Editing a minibinder against an excisionase family DNA binding protein

The starting design is a helical minibinder of 79 residues that lays its second helix across an excisionase family DNA binding domain-containing protein from Pseudomonadota. All structures here are computer models, and all effects on binding are predicted from them rather than measured.

Target sequence: MPIERHVSKNMIKEDPVLTTREAAELLGIAVSTAQIWMESGALPAWKTPGGHRRVRLSAVRQLQAQQQAAPPAPPVSAAPAPAVEAAPSFEPPSSHALLDTPREEVFERLVRLAAHATECPIALITVLAGQRQWFKARVGIALQETPRDWAFCNGALATGALFVVGDAASDARFAANPLVTREPHIRFYAGVPLEDAQGRRFGTLCVLDREPRRLRARETRALQELAEIASDEVKRRG

Starting binder: MRERELERLARRIARELAREYGISEERAEKLFDYSKGDAIDEVEEEEGDDEEIIRRFYEELMSGGDVDLDEIMEIIEEQ

On the binder's helix 2, Asp38, Asp41 and Glu42 form salt bridges with target Arg53, Arg54 and Arg21, respectively. Binder Glu3, Gly37, Ile40 and Asp41 surround target His52, while binder Val67, Ile72 and Ile75 cover target Ile36. Each candidate is made from, and compared with, the best design so far, called the parent.

Q: What does Asp38Asn/Glu45Gln do on helix 2?

A: The modelled interaction gets much weaker. In the parent, Asp38 pairs with target Arg53 and hydrogen bonds to target Thr20 and Gln35, while Glu45 bonds to target Thr19. The candidate has no reliable placement. Neutralizing the salt bridge is a likely cause, though the two edits cannot be separated.

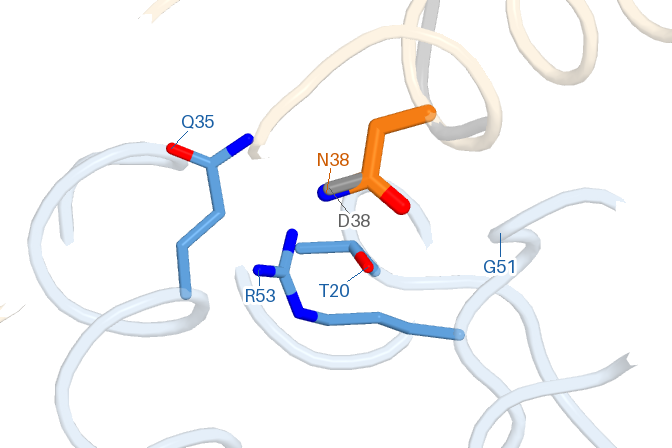
Asp38Asn on the parent's pose near target Thr20, Gln35 and Arg53, with the old side chain gray, the new one orange and target residues blue. Each close-up shows one of several predicted models, with close polar atoms joined by dashes; the text follows the consensus of the predictions, so the two can differ.

Q: How does Glu3Asp/Gly37Ala fare?

A: It ranks lower. Glu3 on helix 1 and the backbone of Gly37 on helix 2 both hydrogen bond to target His52 in the parent. A shorter acid may fall short, or the added methyl may crowd the target, but the new pose is too uncertain to tell.

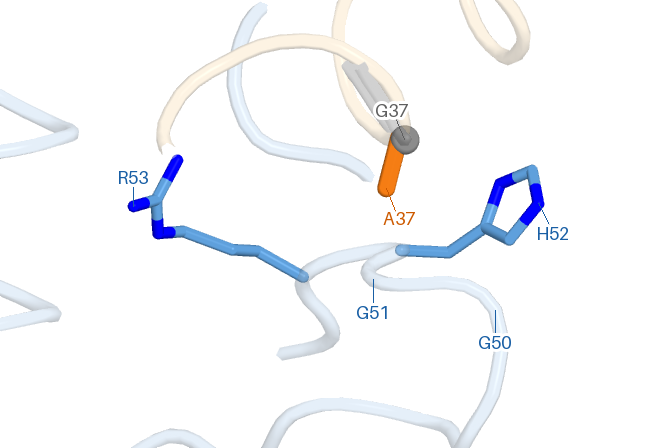
Gly37Ala on the parent's pose, beside target Gly50, Gly51, His52 and Arg53.

Q: What follows from Asp41Arg/Glu71Arg?

A: Predicted affinity is far lower. Binder Asp41 normally bridges to target Arg54 and hydrogen bonds to target His52, whereas Glu71 on helix 4 only grazes the target. No trustworthy pose emerges, plausibly because the new Arg41 would face another positive charge.

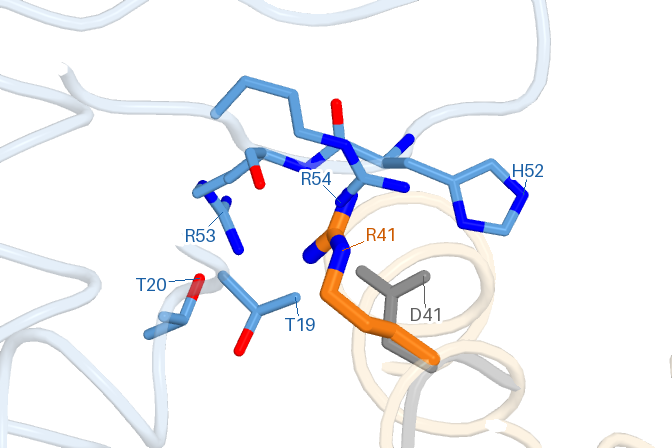
Asp41Arg on the parent's pose, near target Thr19, His52 and Arg54.

Q: How does Leu61Ala on helix 3 compare?

A: It ranks about the same, and the parent stays. The leucine only brushes target Ser32 and Gln35; with alanine that contact fades and the binder shifts. The leucine apparently contributes little.

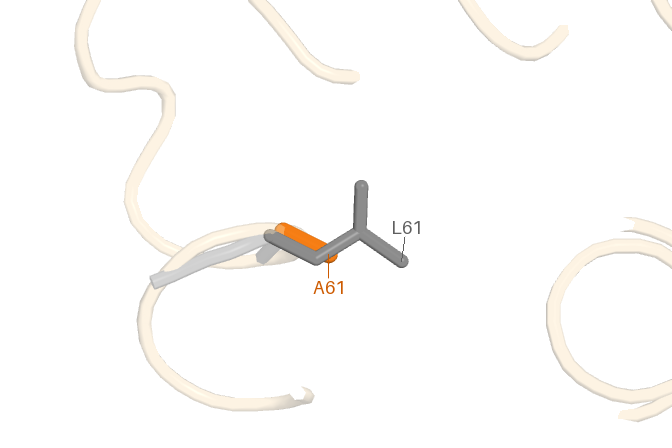
Leu61Ala, with no target residue close enough to draw.

Q: What is the effect of Tyr34Phe/Asp50Pro?

A: The pair is predicted to be harmless, but brings no gain and is not kept. Like tyrosine, Phe34 rests against target Gln35 and Glu39 and bonds through its backbone to target Arg53, which it also leans on. The hydroxyl therefore seems dispensable. Binder position 50 on helix 3 makes no lasting contact either way.

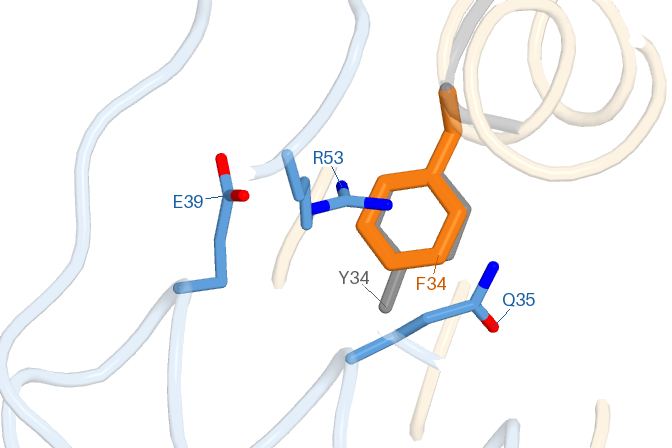
Tyr34Phe beside target Gln35, Glu39 and Arg53.

Q: What about Gln79Arg at the binder's C terminus?

A: Predicted affinity is essentially unchanged, so the parent stays. The glutamine just reaches target Glu39, and arginine forms no steady pair with that acid. The pose moves and binder Asp38 settles against target Arg53, without net benefit.

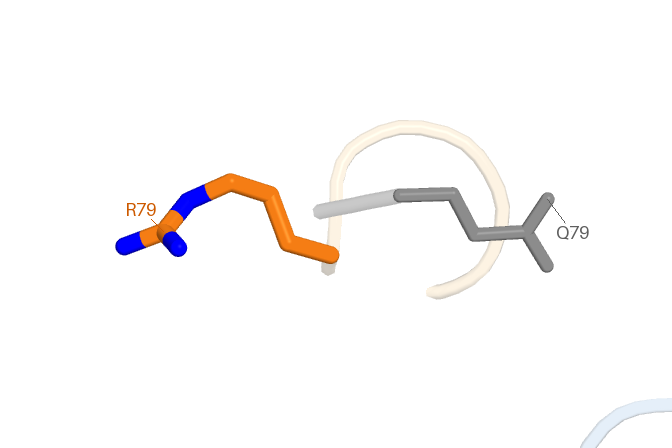
Gln79Arg, with no target residue within drawing range.

Q: How does Leu61Gln/Gly65Arg fare?

A: The modelled interface improves greatly, and this candidate becomes the parent. Where leucine hardly met the target, Gln61 hydrogen bonds to target Gln35, one amide matching another. Binder loop position 65 has no steady contact before or after. The new bond is the likelier explanation, but neither edit is tested alone.

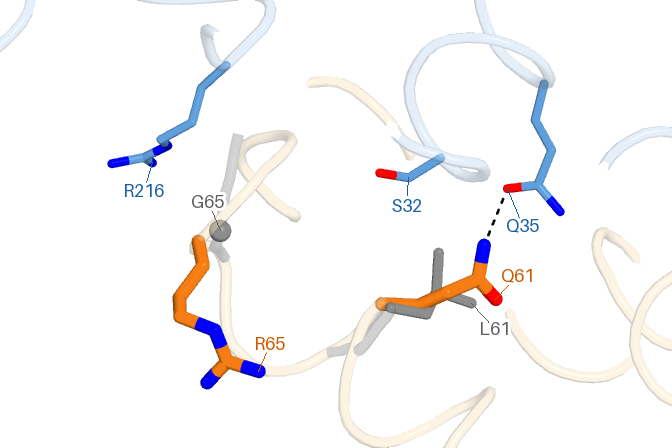
Leu61Gln/Gly65Arg with target Ser32, Gln35 and Arg216.

Q: What happens with Glu3Lys/Tyr34Met?

A: This is predicted to be very harmful. The edits replace the acid that bonds to target His52 and the ring lying on target Gln35, Glu39 and Arg53, and the binder can no longer be placed with confidence. Lysine may be unwelcome near this basic strand, and flexible methionine may substitute poorly for a flat ring.

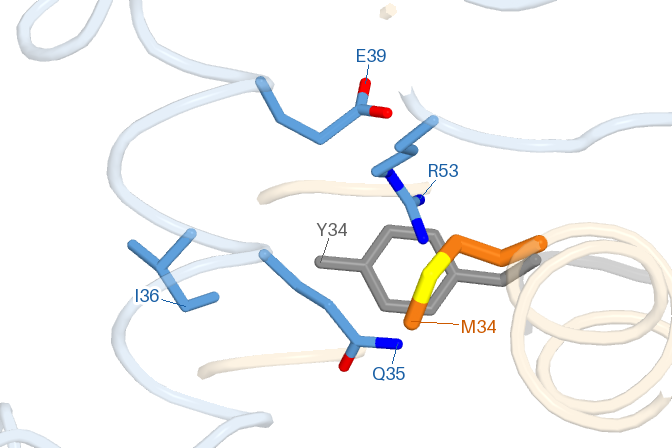
Tyr34Met on the parent's pose, near target Gln35, Ile36, Glu39 and Arg53.

Q: Where does Asp41Asn/Gly64Ala rank?

A: Far lower than the parent, and without a dependable pose. Asparagine keeps the size of Asp41 but lacks the charge that pairs with target Arg54, which suggests that this charge matters. Binder Gly64 has no steady contact, although alanine could strain its loop.

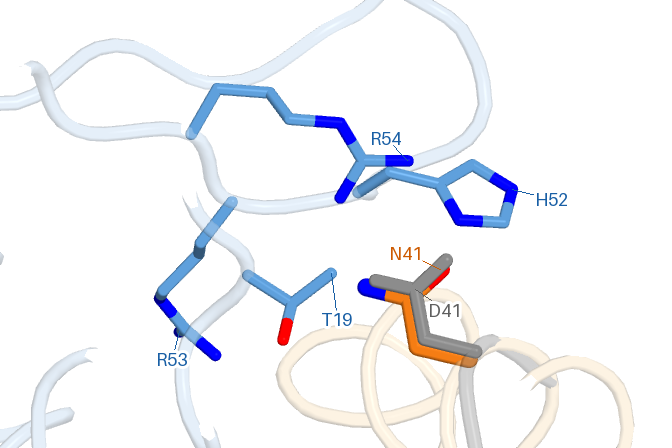
Asp41Asn on the parent's pose, beside target Thr19, His52 and Arg54.

Q: What does Glu74Arg do on helix 4?

A: The modelled interaction is about as strong as before, and the edit is set aside. The binder shifts, but neither side chain holds onto the target, which probably explains why a charge reversal is tolerated here.

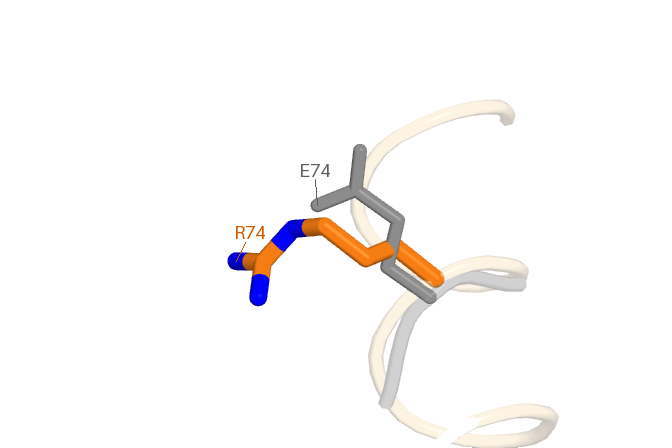
Glu74Arg, with no target residue near enough to show.

Q: What comes of Ile40Ser/Asp41Gly?

A: The modelled interface deteriorates sharply. Both original side chains press against target His52, and Asp41 also supplies the bridge to target Arg54. Trimming them leaves the placement uncertain; lost contacts and a helix loosened by glycine could both contribute.

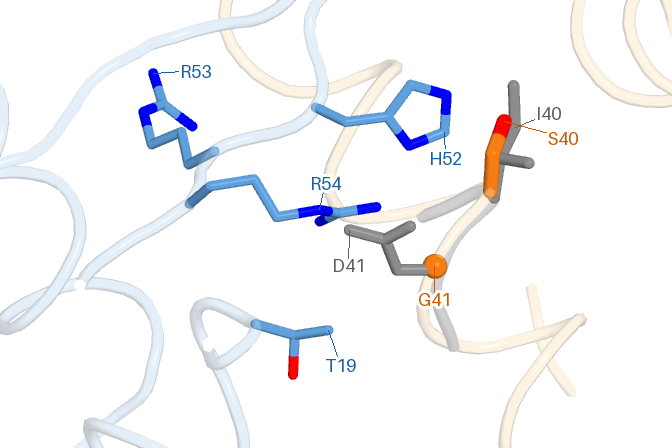
Ile40Ser/Asp41Gly on the parent's pose, near target Thr19, His52 and Arg54.

Q: How does Asp38Glu/Glu71Trp compare?

A: It ranks level with the parent and is not carried forward. Glu38 preserves the salt bridge to target Arg53 and the hydrogen bonds to target Thr20 and Gln35, so either acid seems to fit. In the shifted pose, binder Trp71 lies against target Ile36, while binder Asp41 comes off target Thr19.

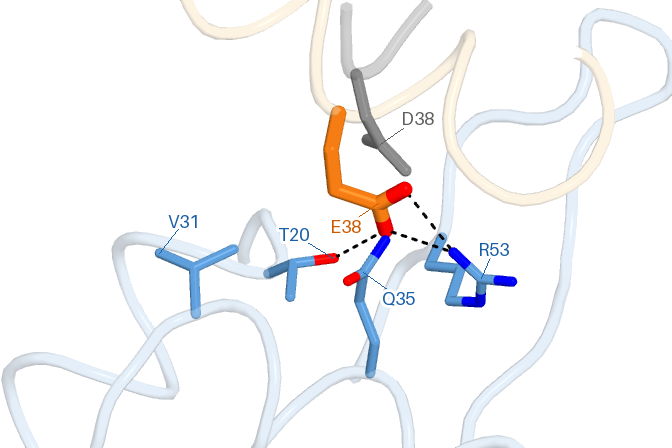
Asp38Glu among target Thr20, Val31, Gln35 and Arg53.

Q: What is the effect of Ile40Tyr/Gln61Ser?

A: Predicted affinity is lower. Tyr40 still meets target His52, and Ser61 still bonds to target Gln35, but the binder moves. Its Glu3, Asp66 and Val67 lose contacts with target His52, Ala30 and Thr33, respectively. Binder Asp38 gains a bond to the backbone of target Arg53 and binder Phe57 reaches target Val31, apparently too little to compensate. Either edit could cause the movement.

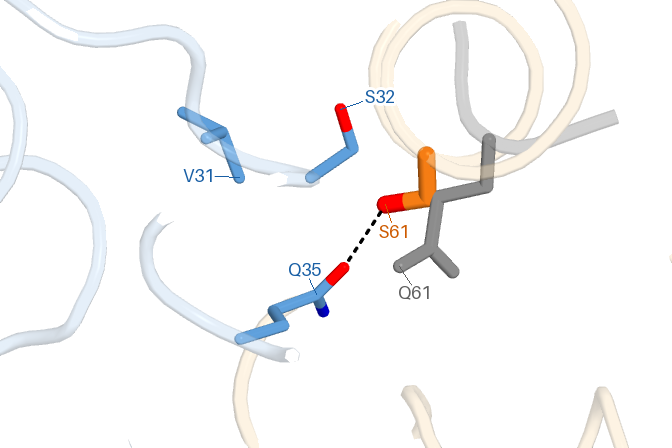
Gln61Ser near target Val31, Ser32 and Gln35.

Q: What happens with Glu7Asn/Asp66Gln?

A: The edits are predicted to be harmless, with no gain to displace the parent. Binder position 7 on helix 1 loses only a faint touch on target Gly50, and loop residue 66 stays against target Ala30. A shift brings binder Glu20 and Tyr21 to the region of target Arg216, but extra contacts need not raise the ranking.

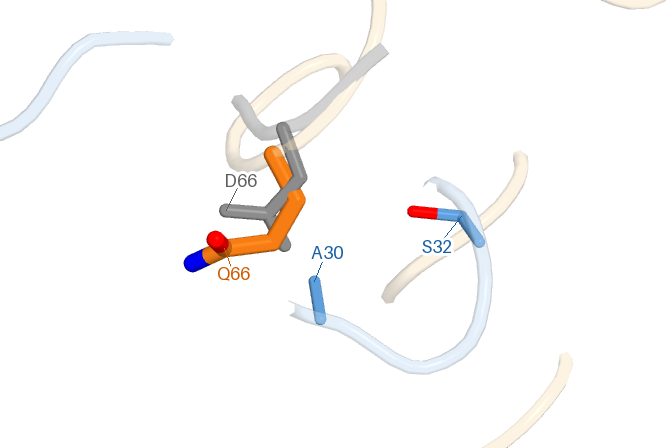
Asp66Gln beside target Ala30 and Ser32.

Q: What does Glu46Phe do in the loop after helix 2?

A: It is predicted to be helpful and joins the parent. Glutamate had no steady partner, whereas Phe46 lies against target Arg21. An aromatic ring suits arginine's long chain and flat charged tip, and this seems to outweigh the loss of packing between binder Asp38 and target Thr20 as the pose adjusts.

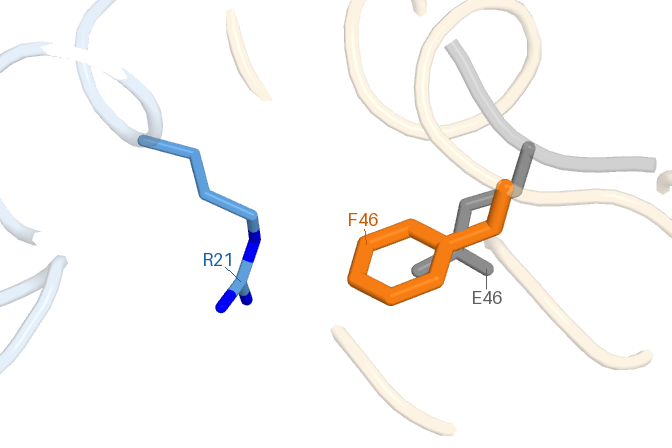
Glu46Phe beside target Arg21.

Q: How does Glu42His/Glu45Lys fare?

A: The modelled interaction becomes far weaker. In a shifted pose, His42 still touches target Arg21 but lacks the salt bridge. Binder position 45 gives up target Thr19 and Arg21, and its lysine only skims target Glu22 and Glu25. Removing two acids near an arginine is a plausible cause, with each edit's share unknown.

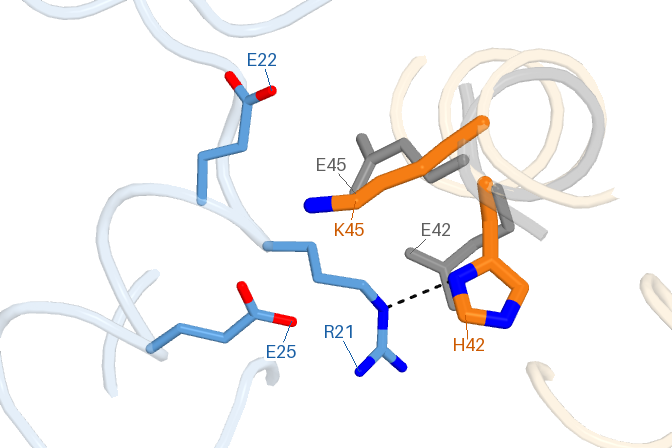
Glu42His/Glu45Lys near target Arg21, Glu22 and Glu25.

Q: Where does Glu45Leu/Met62Phe rank?

A: It ranks higher, and both edits are kept. Leu45 forgoes the hydrogen bond to target Thr19 and nestles against target Arg21 and Glu22. A neutral side chain may suit this mixed patch, since the starting glutamate sat close to the like charge of target Glu22. Binder position 62 on helix 3 has no steady contact in either form, though an indirect effect remains possible.

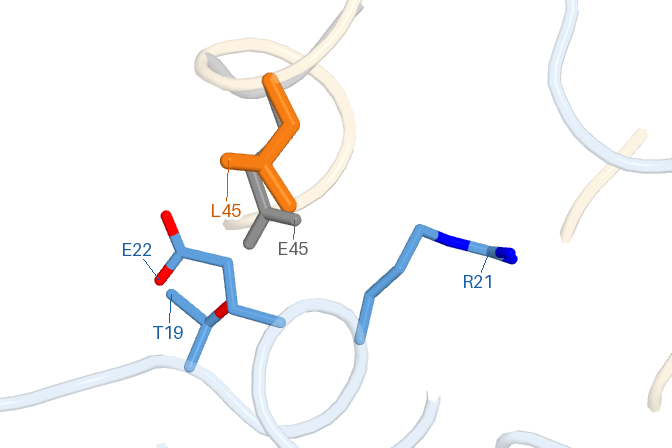
Glu45Leu beside target Thr19, Arg21 and Glu22.

This last candidate is the best overall. It carries Glu45Leu/Glu46Phe/Leu61Gln/Met62Phe/Gly65Arg, ranks far higher than the start and has a confidently predicted interface.

Final binder: MRERELERLARRIARELAREYGISEERAEKLFDYSKGDAIDEVELFEGDDEEIIRRFYEEQFSGRDVDLDEIMEIIEEQ

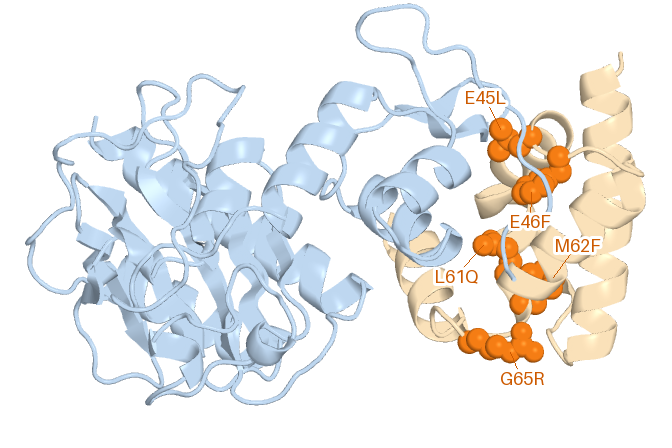
The final complex, with the target pale blue, the binder pale orange and side chains that differ from the start as orange spheres.

The predictions favor a binder whose helix 2 presents acids at positions 38, 41 and 42 to target Arg53, Arg54 and Arg21, with either aspartate or glutamate at 38. They favor keeping binder Glu3, Gly37 and Ile40 around target His52, and an aromatic ring at binder position 34. Around this core, the best model places Leu45 and Phe46 against target Arg21 and Gln61 within hydrogen bonding reach of target Gln35, though only Phe46 is isolated as a gain. Binder Glu60 on target Arg21, and Val67 and Ile75 on target Ile36, persist but are never edited. The changes to avoid, judging from paired edits, are neutralizing or reversing the central acids, removing the ring at 34, and resizing the binder residues that enclose target His52.